The target was a DUF3467 domain-containing protein from Methanomicrobia.

Target sequence: MAEENTPQKLPAQPAPGQQPYEIVIEVSKEEDFKRFYAIGAIGVNNIYDFRVSFYNDDPELGQRNGVKKIQRKIGTEVILSPVAAKELARWLTQNVKDYENKFGEIKSQSGQRGNSKGTADNDTTVLDGYA

Starting binder sequence: SNGGERRITLPRPKTIKELIEMVKELIKQLISHKVIIELVKEFVKENGSSVDDIAKEFQKQKKKLEKAYYYPIEVIMAKAFGRERFLKLLKKYQ

Co-folded model of the target and the binder:
């Protein structure tokens, strides 16, 4: 008799308490789940994580002169492990490609045929200023 | 991707090296830090390993593990054992 008399899971084989961990993942929304429409993100990363602050802009209403003020407000910050950030980037990149295959190329600042595109830009802005 | 439900089965670690490998695998599988911390604490309780010994072995892994795994494991261990305490131990075994 092993140390555990209770179950028929006896100690001579994989002892009681030696069975593998089993983790089951089920998805649900938090009770206070919120949506935030983001026009862009500003990111900072360090050796521990990636931090992505999602923002949107509020215009100053009533301004009709030559100067318009925009308030850029950070609505949420997401902190991702390096593995999680890589997986998000892979997933998002694939979904953007699928969108482009169906609806045509998205022309963005990084995708513009540009005067400075031929310059080998460094990667100092990996997450900063997705705008 | 398929049905939204995932099931992960992992061997229960018996050594500190196996613990570190389990934590690495759970990070790779995108398991939350909260869950991993609970499993780390369970390992200590079940095996009687000292936090000192865990820090010593983890510091040895610094050159073996990719940084993308080493540093998140450090965060998890620090949260499980106390940040100040664990970081002091890592410095001791540099």
């Amino acid at each position: 008799m092993a140390e555990e008399n209770t179950p028929q899971k006896l100690p001579a084989q994989p002892a009681p308490g030696q069975q593998p961990y089993e983790i089951v993942i089920e998805v649900s929304k938090e009770e206070d789940f919120k949506r935030f429409y983001a026009i862009g993100a500003i990111g900072v990363n360090n050796i521990y994580d990636f931090r992505v602050s999602f923002y949107n802009d509020d215009p100053e209403l009533g301004q009709r002169n030559g100067v318009k003020k925009i308030q850029r407000k950070i609505g949420t910050e997401v902190i991702l492990s390096p593995v999680a950030a890589k997986e998000l980037a892979r997933w998002l990149t694939q979904n953007v490609k699928d969108y482009e295959n169906k609806f045509g190329e998205i022309k963005s600042q990084s995708g513009q045929r540009g005067n400075s595109k031929g310059t080998a830009d460094n990667d100092t802005t990996v997450l900063d200023g997705y705008a | 991707s398929n049905g939204g439900e995932r099931r992960i089965t992992l061997p229960r670690p018996k050594t500190i090296k196996e613990l570190i490998e389990m934590v690495k695998e759970l990070i790779k599988q995108l398991i939350s830090h909260k869950v991993i911390i609970e499993l780390v604490k369970e390992f200590v309780k079940e095996n009687g390993s000292s936090v000192d010994d865990i820090a010593k072995e983890f510091q040895k892994q610094k050159k073996k593990l990719e940084k993308a795994y080493y540093y998140p494991i450090e965060v998890i261990m620090a949260k499980a054992f106390g940040r100040e305490r664990f970081l002091k131990l890592l410095k001791k075994y540099q």

All structures and effects on binding described here came from computation rather than experiment.

The first design made the changes E5R/L39A. In the starting binder, loop residue E5 rested on target V24, close to the like-charged E26, while L39 in the second helix touched target Y21. The pair was predicted to be very damaging, so the starting binder remained the parent. R5 formed a salt bridge with E26 and A39 still reached Y21, but binder T9 lost its hydrogen bond to target E22 and binder E42 left Y21. Shrinking the leucine may have cost more than the salt bridge returned, though neither change was tested alone.

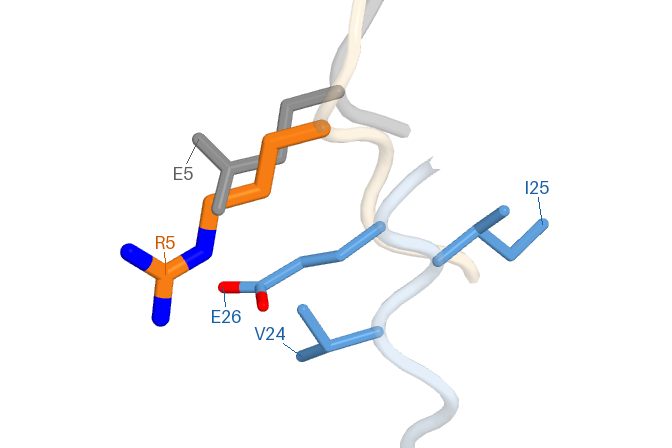
E5R near target V24, I25 and E26, with the old side chain in gray, the new one in orange and target residues in blue. In every panel, a dashed line is a polar contact in that particular model; the discussion ignores those that don't recur across predictions.

Next came P72Y, in the binder's fourth helix, where the proline lay against target P82. This was expected to help, and the design became the parent. Y72 covered both S81 and P82 of the target, and binder A68 also came into contact with P82. Aromatic rings often stack well on proline, which probably contributed.

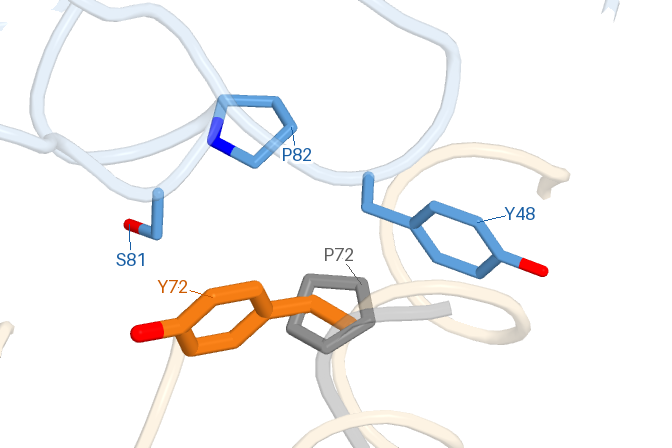
P72Y with target Y48, S81 and P82.

Y72A then removed the ring that lay over target S81 and P82. It was predicted to impair binding, and Y72 stayed. Alanine made no lasting contact with the target, and binder A68 and E5 lost their contacts with P82 and V24, although binder R7 gained a salt bridge to target E22. A methyl group was probably too short to reach this patch.

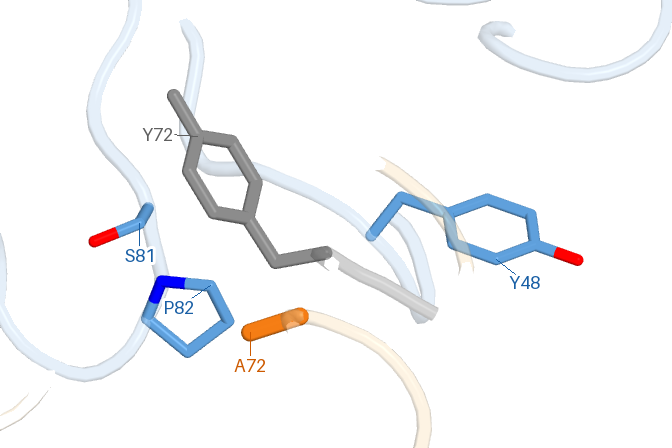
Y72A beside target Y48, S81 and P82.

On the binder's strand, R7V replaced an arginine that leaned on target V24. The change was predicted to be tolerated, but without a gain it was not kept. Valine only grazed target I23 and V24, and binder T9 lost its hydrogen bond to target E22. Neither that bond nor the arginine's packing seemed essential.

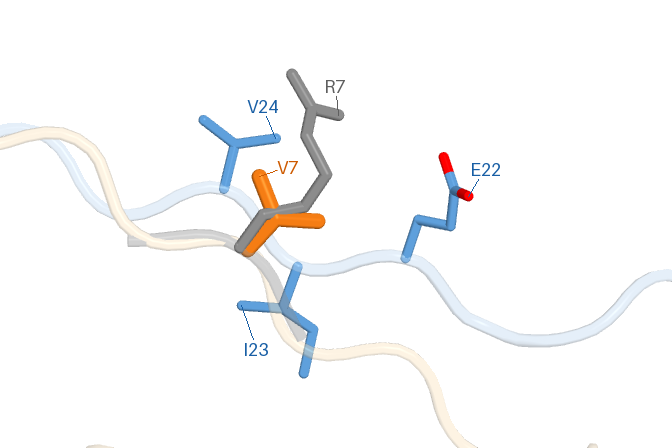
R7V with target E22, I23 and V24.

V75N put a polar amide in the fourth helix, where valine touched target Y48. Predicted binding hardly moved, and the parent stood. N75 touched Y48 too, suggesting that this contact did not require a strictly hydrophobic side chain.

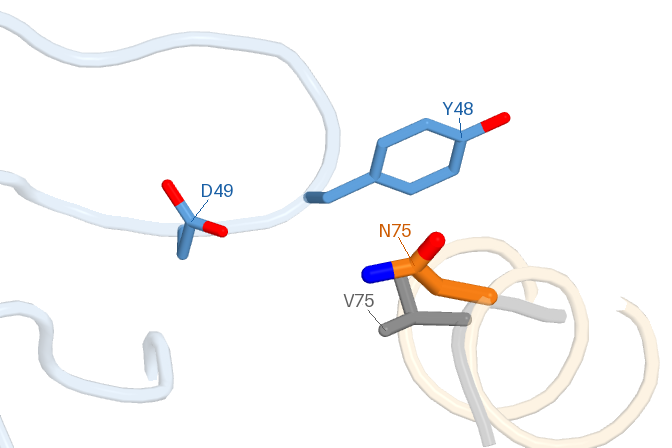
V75N next to target Y48 and D49.

Y72W enlarged the binder's ring over target S81 and P82. This was expected to hurt badly and was discarded. Tryptophan kept both contacts and added a hydrogen bond to the backbone of target Y48, but binder E74 lost its hydrogen bond to Y48, and binder V75 no longer touched that residue. The larger ring may have fitted only at the expense of its neighbours' hold on Y48.

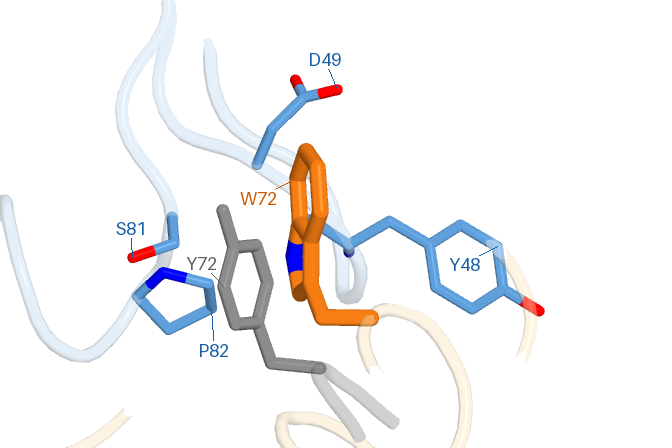
Y72W among target Y48, D49, S81 and P82.

E42K reversed a charge in the binder's second helix, where glutamate rested against target Y21. The reversal was predicted to be tolerated, leaving the parent unchanged. Lysine also rested against Y21, while the bond from binder T9 to target E22 disappeared. The sign of the charge at position 42 apparently mattered little.

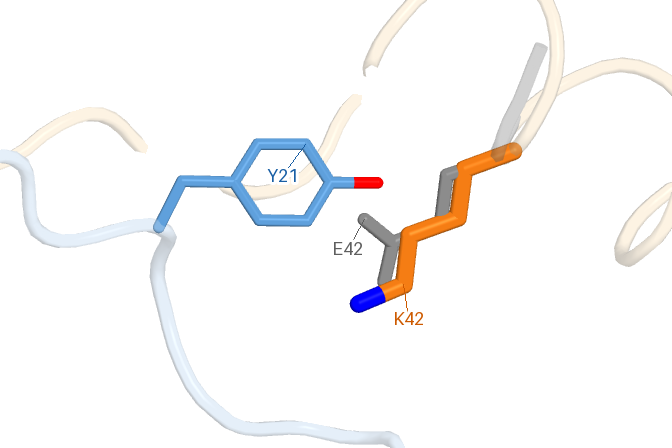
E42K beside target Y21.

R6Q/L10D altered two residues of the binder's strand. R6 lay against target I25 and shared a backbone hydrogen bond with it, and L10 made a backbone bond with target Y21. Together the changes were predicted to impair binding severely, and both were dropped. The backbone bonds survived, and D10 added packing and another hydrogen bond to Y21. Among other shifts, however, binder P13 left Y21 and binder I31 left I25. Placing a carboxylate where leucine had been could have been costly, but Q6 may have shared the blame.

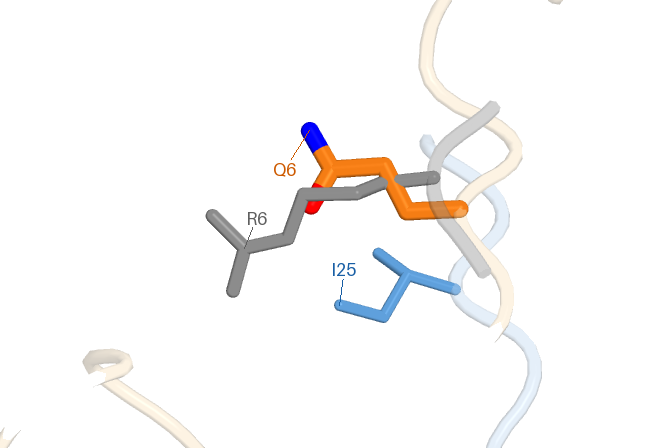
R6Q, one of the two changes, with target I25.

Y72E exchanged the binder's tyrosine over target S81 and P82 for an acidic side chain. It was expected to hurt, so tyrosine was retained. Glutamate hydrogen-bonded to S81 but did not cover P82, and binder A68 and P13 lost contact with target P82 and Y21. A polar bond seemed a poor substitute for a ring of suitable size.

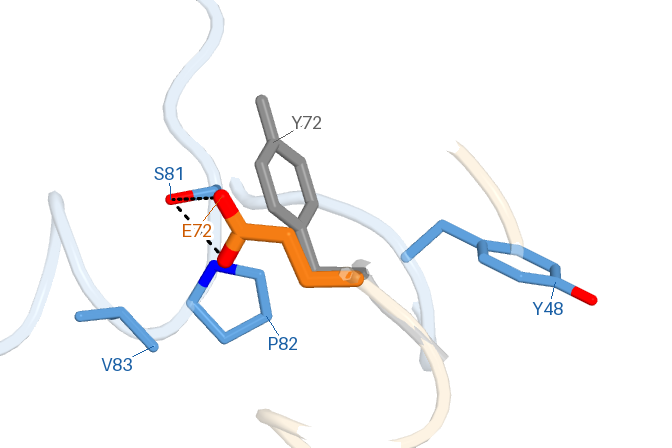
Y72E with target Y48, S81, P82 and V83.

L10I/V75L made two conservative changes. L10 on the binder's strand was bonded through its backbone to target Y21, and V75 in the fourth helix touched target Y48. The combination was predicted to be advantageous and became the new parent. I10 kept the backbone bond and now also pressed against Y21, while L75 maintained contact with Y48 and binder P13 moved off Y21. Isoleucine's branched shape suits strands, and leucine generally suits helices better than valine does, so either change or both could have helped.

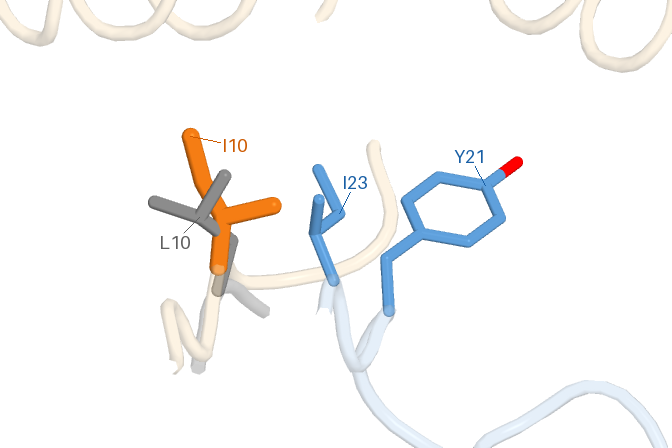
L10I, one change of the pair, with target Y21 and I23.

E74F replaced the fourth-helix glutamate that hydrogen-bonded to target Y48. The prediction was for a large loss of binding, and the parent was kept. Phenylalanine lay against Y48 but could not form the hydrogen bond. Ring-to-ring contact apparently did not make up for losing the glutamate's polar interaction or its charge.

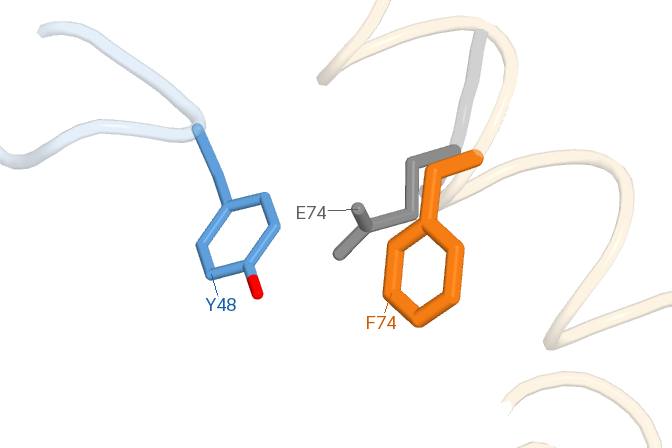
E74F against target Y48.

In P11N/E42A, the binder's loop proline had only brushed target P20 and Y21, whereas E42 had rested on Y21. The two changes were predicted to be tolerated and were not carried forward. N11 just reached P20, and A42 made only a marginal contact with Y21. Both positions probably contributed little to the interface.

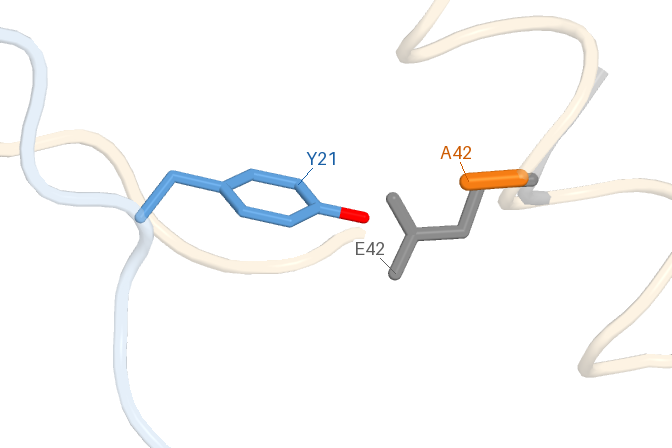
E42A, from the double change, near target Y21.

G4I/I31M changed two binder loop residues. G4 had only skimmed target I25 and V27, while I31 sat against I25. This design was expected to hurt binding and was set aside. I4 gained contacts with target V24 and E26, and M31 stayed on I25, but binder I10 lost its packing against target Y21. Removing glycine's flexibility or reshaping residue 31 might have shifted the strand, though the two effects could not be separated.

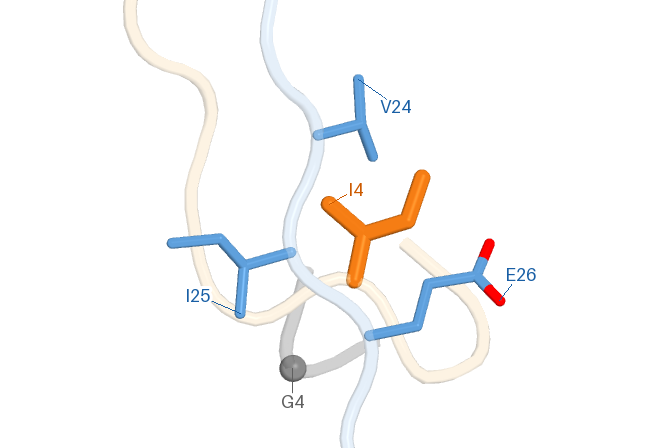
G4I, one of two changes, with target V24, I25 and E26.

I31F placed an aromatic ring at the binder loop position that touched target I25. It was predicted to be highly damaging, so isoleucine remained. F31 reached target I23 as well as I25, and no contact was lost elsewhere, so the contacts did not explain the result. One possibility was that the ring was too bulky to sit comfortably there.

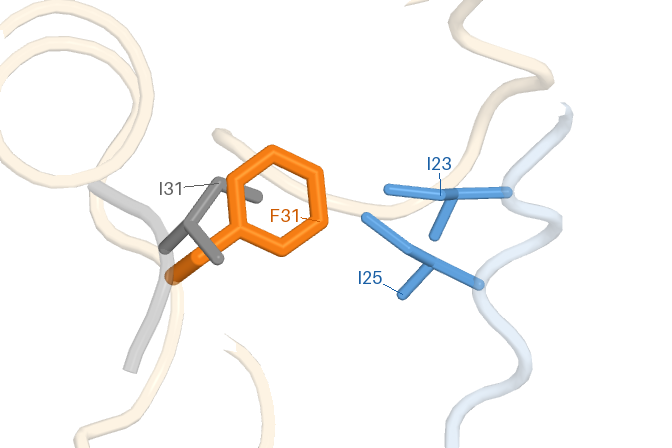
I31F with target I23 and I25.

E5Y/R7K changed two binder residues that both touched target V24, with E5 also lying near the negative charge of target E26. The pair was expected neither to help nor to hurt, and the parent stood. Y5 kept the V24 contact without the charge repulsion, while K7 traded V24 for a salt bridge with target E22. As with the earlier R5 design, a seemingly better match of charges along this strand brought no overall gain.

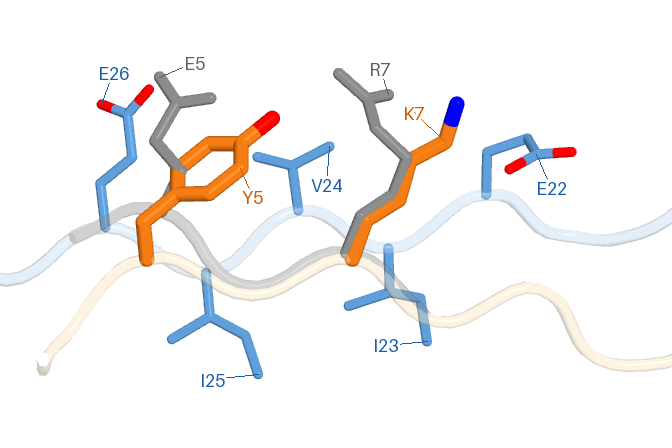
E5Y and R7K along target E22, I23, V24, I25 and E26.

R12N/L75K involved two separate parts of the interface. Binder loop residue R12 hydrogen-bonded to the backbone of target G17 and Q19 and lay against G17 and Y21, while L75 touched target Y48. Binding was predicted to be greatly impaired, and neither change was kept. N12 preserved the backbone bonds and added a bond to Y21, but no longer lay against G17. K75 still touched Y48 and formed a salt bridge with target D49, yet came close to the positive target R51. Binder I10 and E42 lost their packing on Y21, although P13 regained it. The disturbance around Y21, the repulsion from R51, or both may have been responsible.

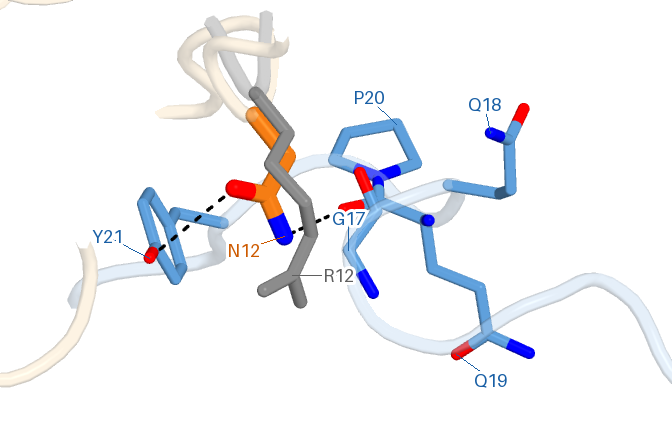
R12N, one change of the two, beside target G17, Q18, Q19, P20 and Y21.

E42D shortened the binder's acidic side chain that rested on target Y21. This was predicted to be tolerated, with no gain to carry forward. Aspartate scarcely reached Y21, which agreed with the lysine and alanine designs in suggesting that this contact was dispensable.

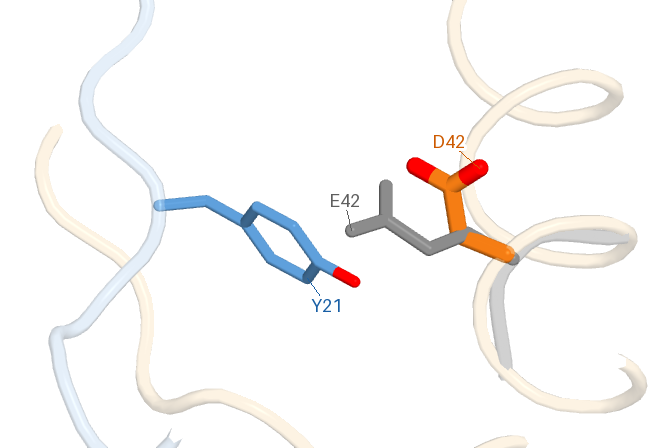
E42D near target Y21.

L30S/E74I replaced a binder loop leucine that covered V83, A84 and E87 on a target helix, along with the glutamate bonded to target Y48. The design was expected to hurt considerably and was rejected. S30 kept only a faint contact with V83, I74 had no persistent contact, and binder R83 newly touched target L127. Giving up both hydrophobic cover and a hydrogen bond plausibly explained the loss, although their shares were unknown.

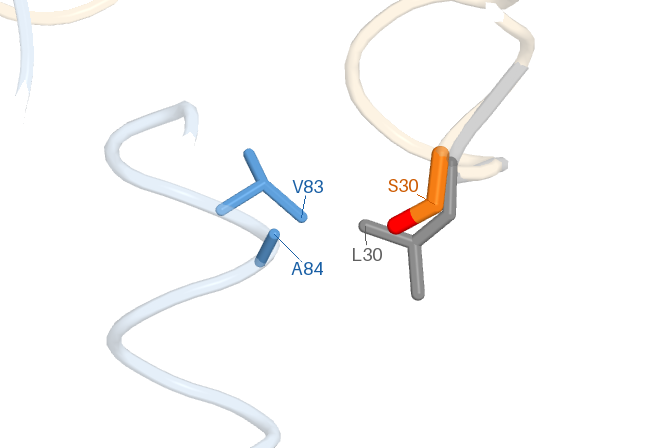
L30S with target V83 and A84, the old binder laid onto the new pose.

R6Q/E74R changed the strand arginine that lay against target I25 and the helix glutamate bonded to target Y48. These changes were predicted to be very damaging, and the parent was retained. Q6 kept its backbone bond and packing with I25, and R74 still hydrogen-bonded to Y48, but binder I31 lost contact with I25, as it had in the other Q6 design. Arginine at position 6 may have helped to seat I31, or position 74 may have needed a negative charge as well as a hydrogen bond. Neither change was tested alone.

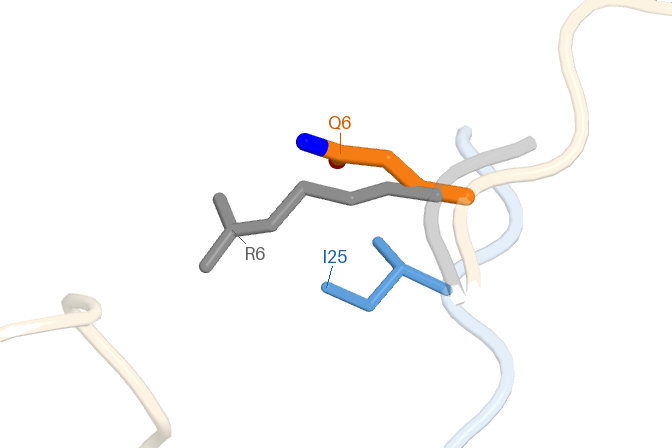
R6Q, from the double change, against target I25.

The best design overall carried L10I/P72Y/V75L. It was predicted to bind far better than the starting binder, and its interface was modelled with confidence.

Final binder sequence: SNGGERRITIPRPKTIKELIEMVKELIKQLISHKVIIELVKEFVKENGSSVDDIAKEFQKQKKKLEKAYYYYIELIMAKAFGRERFLKLLKKYQ

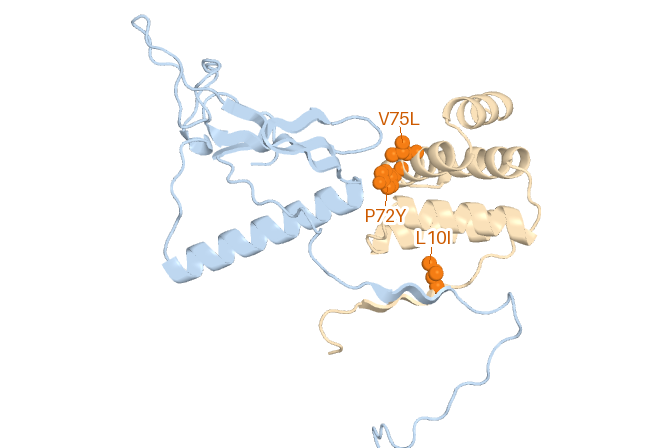
The final complex, with the target in pale blue, the binder in pale orange and the side chains that differ from the start as orange spheres.

Taken together, the predictions favored a binder that held two regions of this target. The first was the target strand from Y21 to I25, paired through the backbones of binder R6, I8 and I10, with R12 bonding to the preceding target loop. Here the best design had isoleucine at position 10, with M22 and L39 also against target Y21, and the compact I31 against target I25. Designs that replaced R6, R12 or L39, or put aspartate at position 10, all fared badly in the predictions, though each carried a second change.

The second region comprised target I47, Y48 and the stretch from S81 to E87. The predictions favored tyrosine at binder position 72 over target S81 and P82, glutamate at 74 bonded to target Y48, and an uncharged residue at 75, leucine in the best design. Binder Y71 lay against target I47 and Y48, while I27, L30 and Y69 covered target V83 with hydrophobic or aromatic side chains.

Binder positions 7 and 42 accepted varied side chains, as did 5 and 11 in paired changes. The clearest things to avoid, according to the predictions, were phenylalanine at 31 or 74 and a small, acidic or oversized residue at 72. New salt bridges and extra contacts were no guarantee of better predicted binding, especially when existing contacts with target Y21, I25 or Y48 were lost along the way.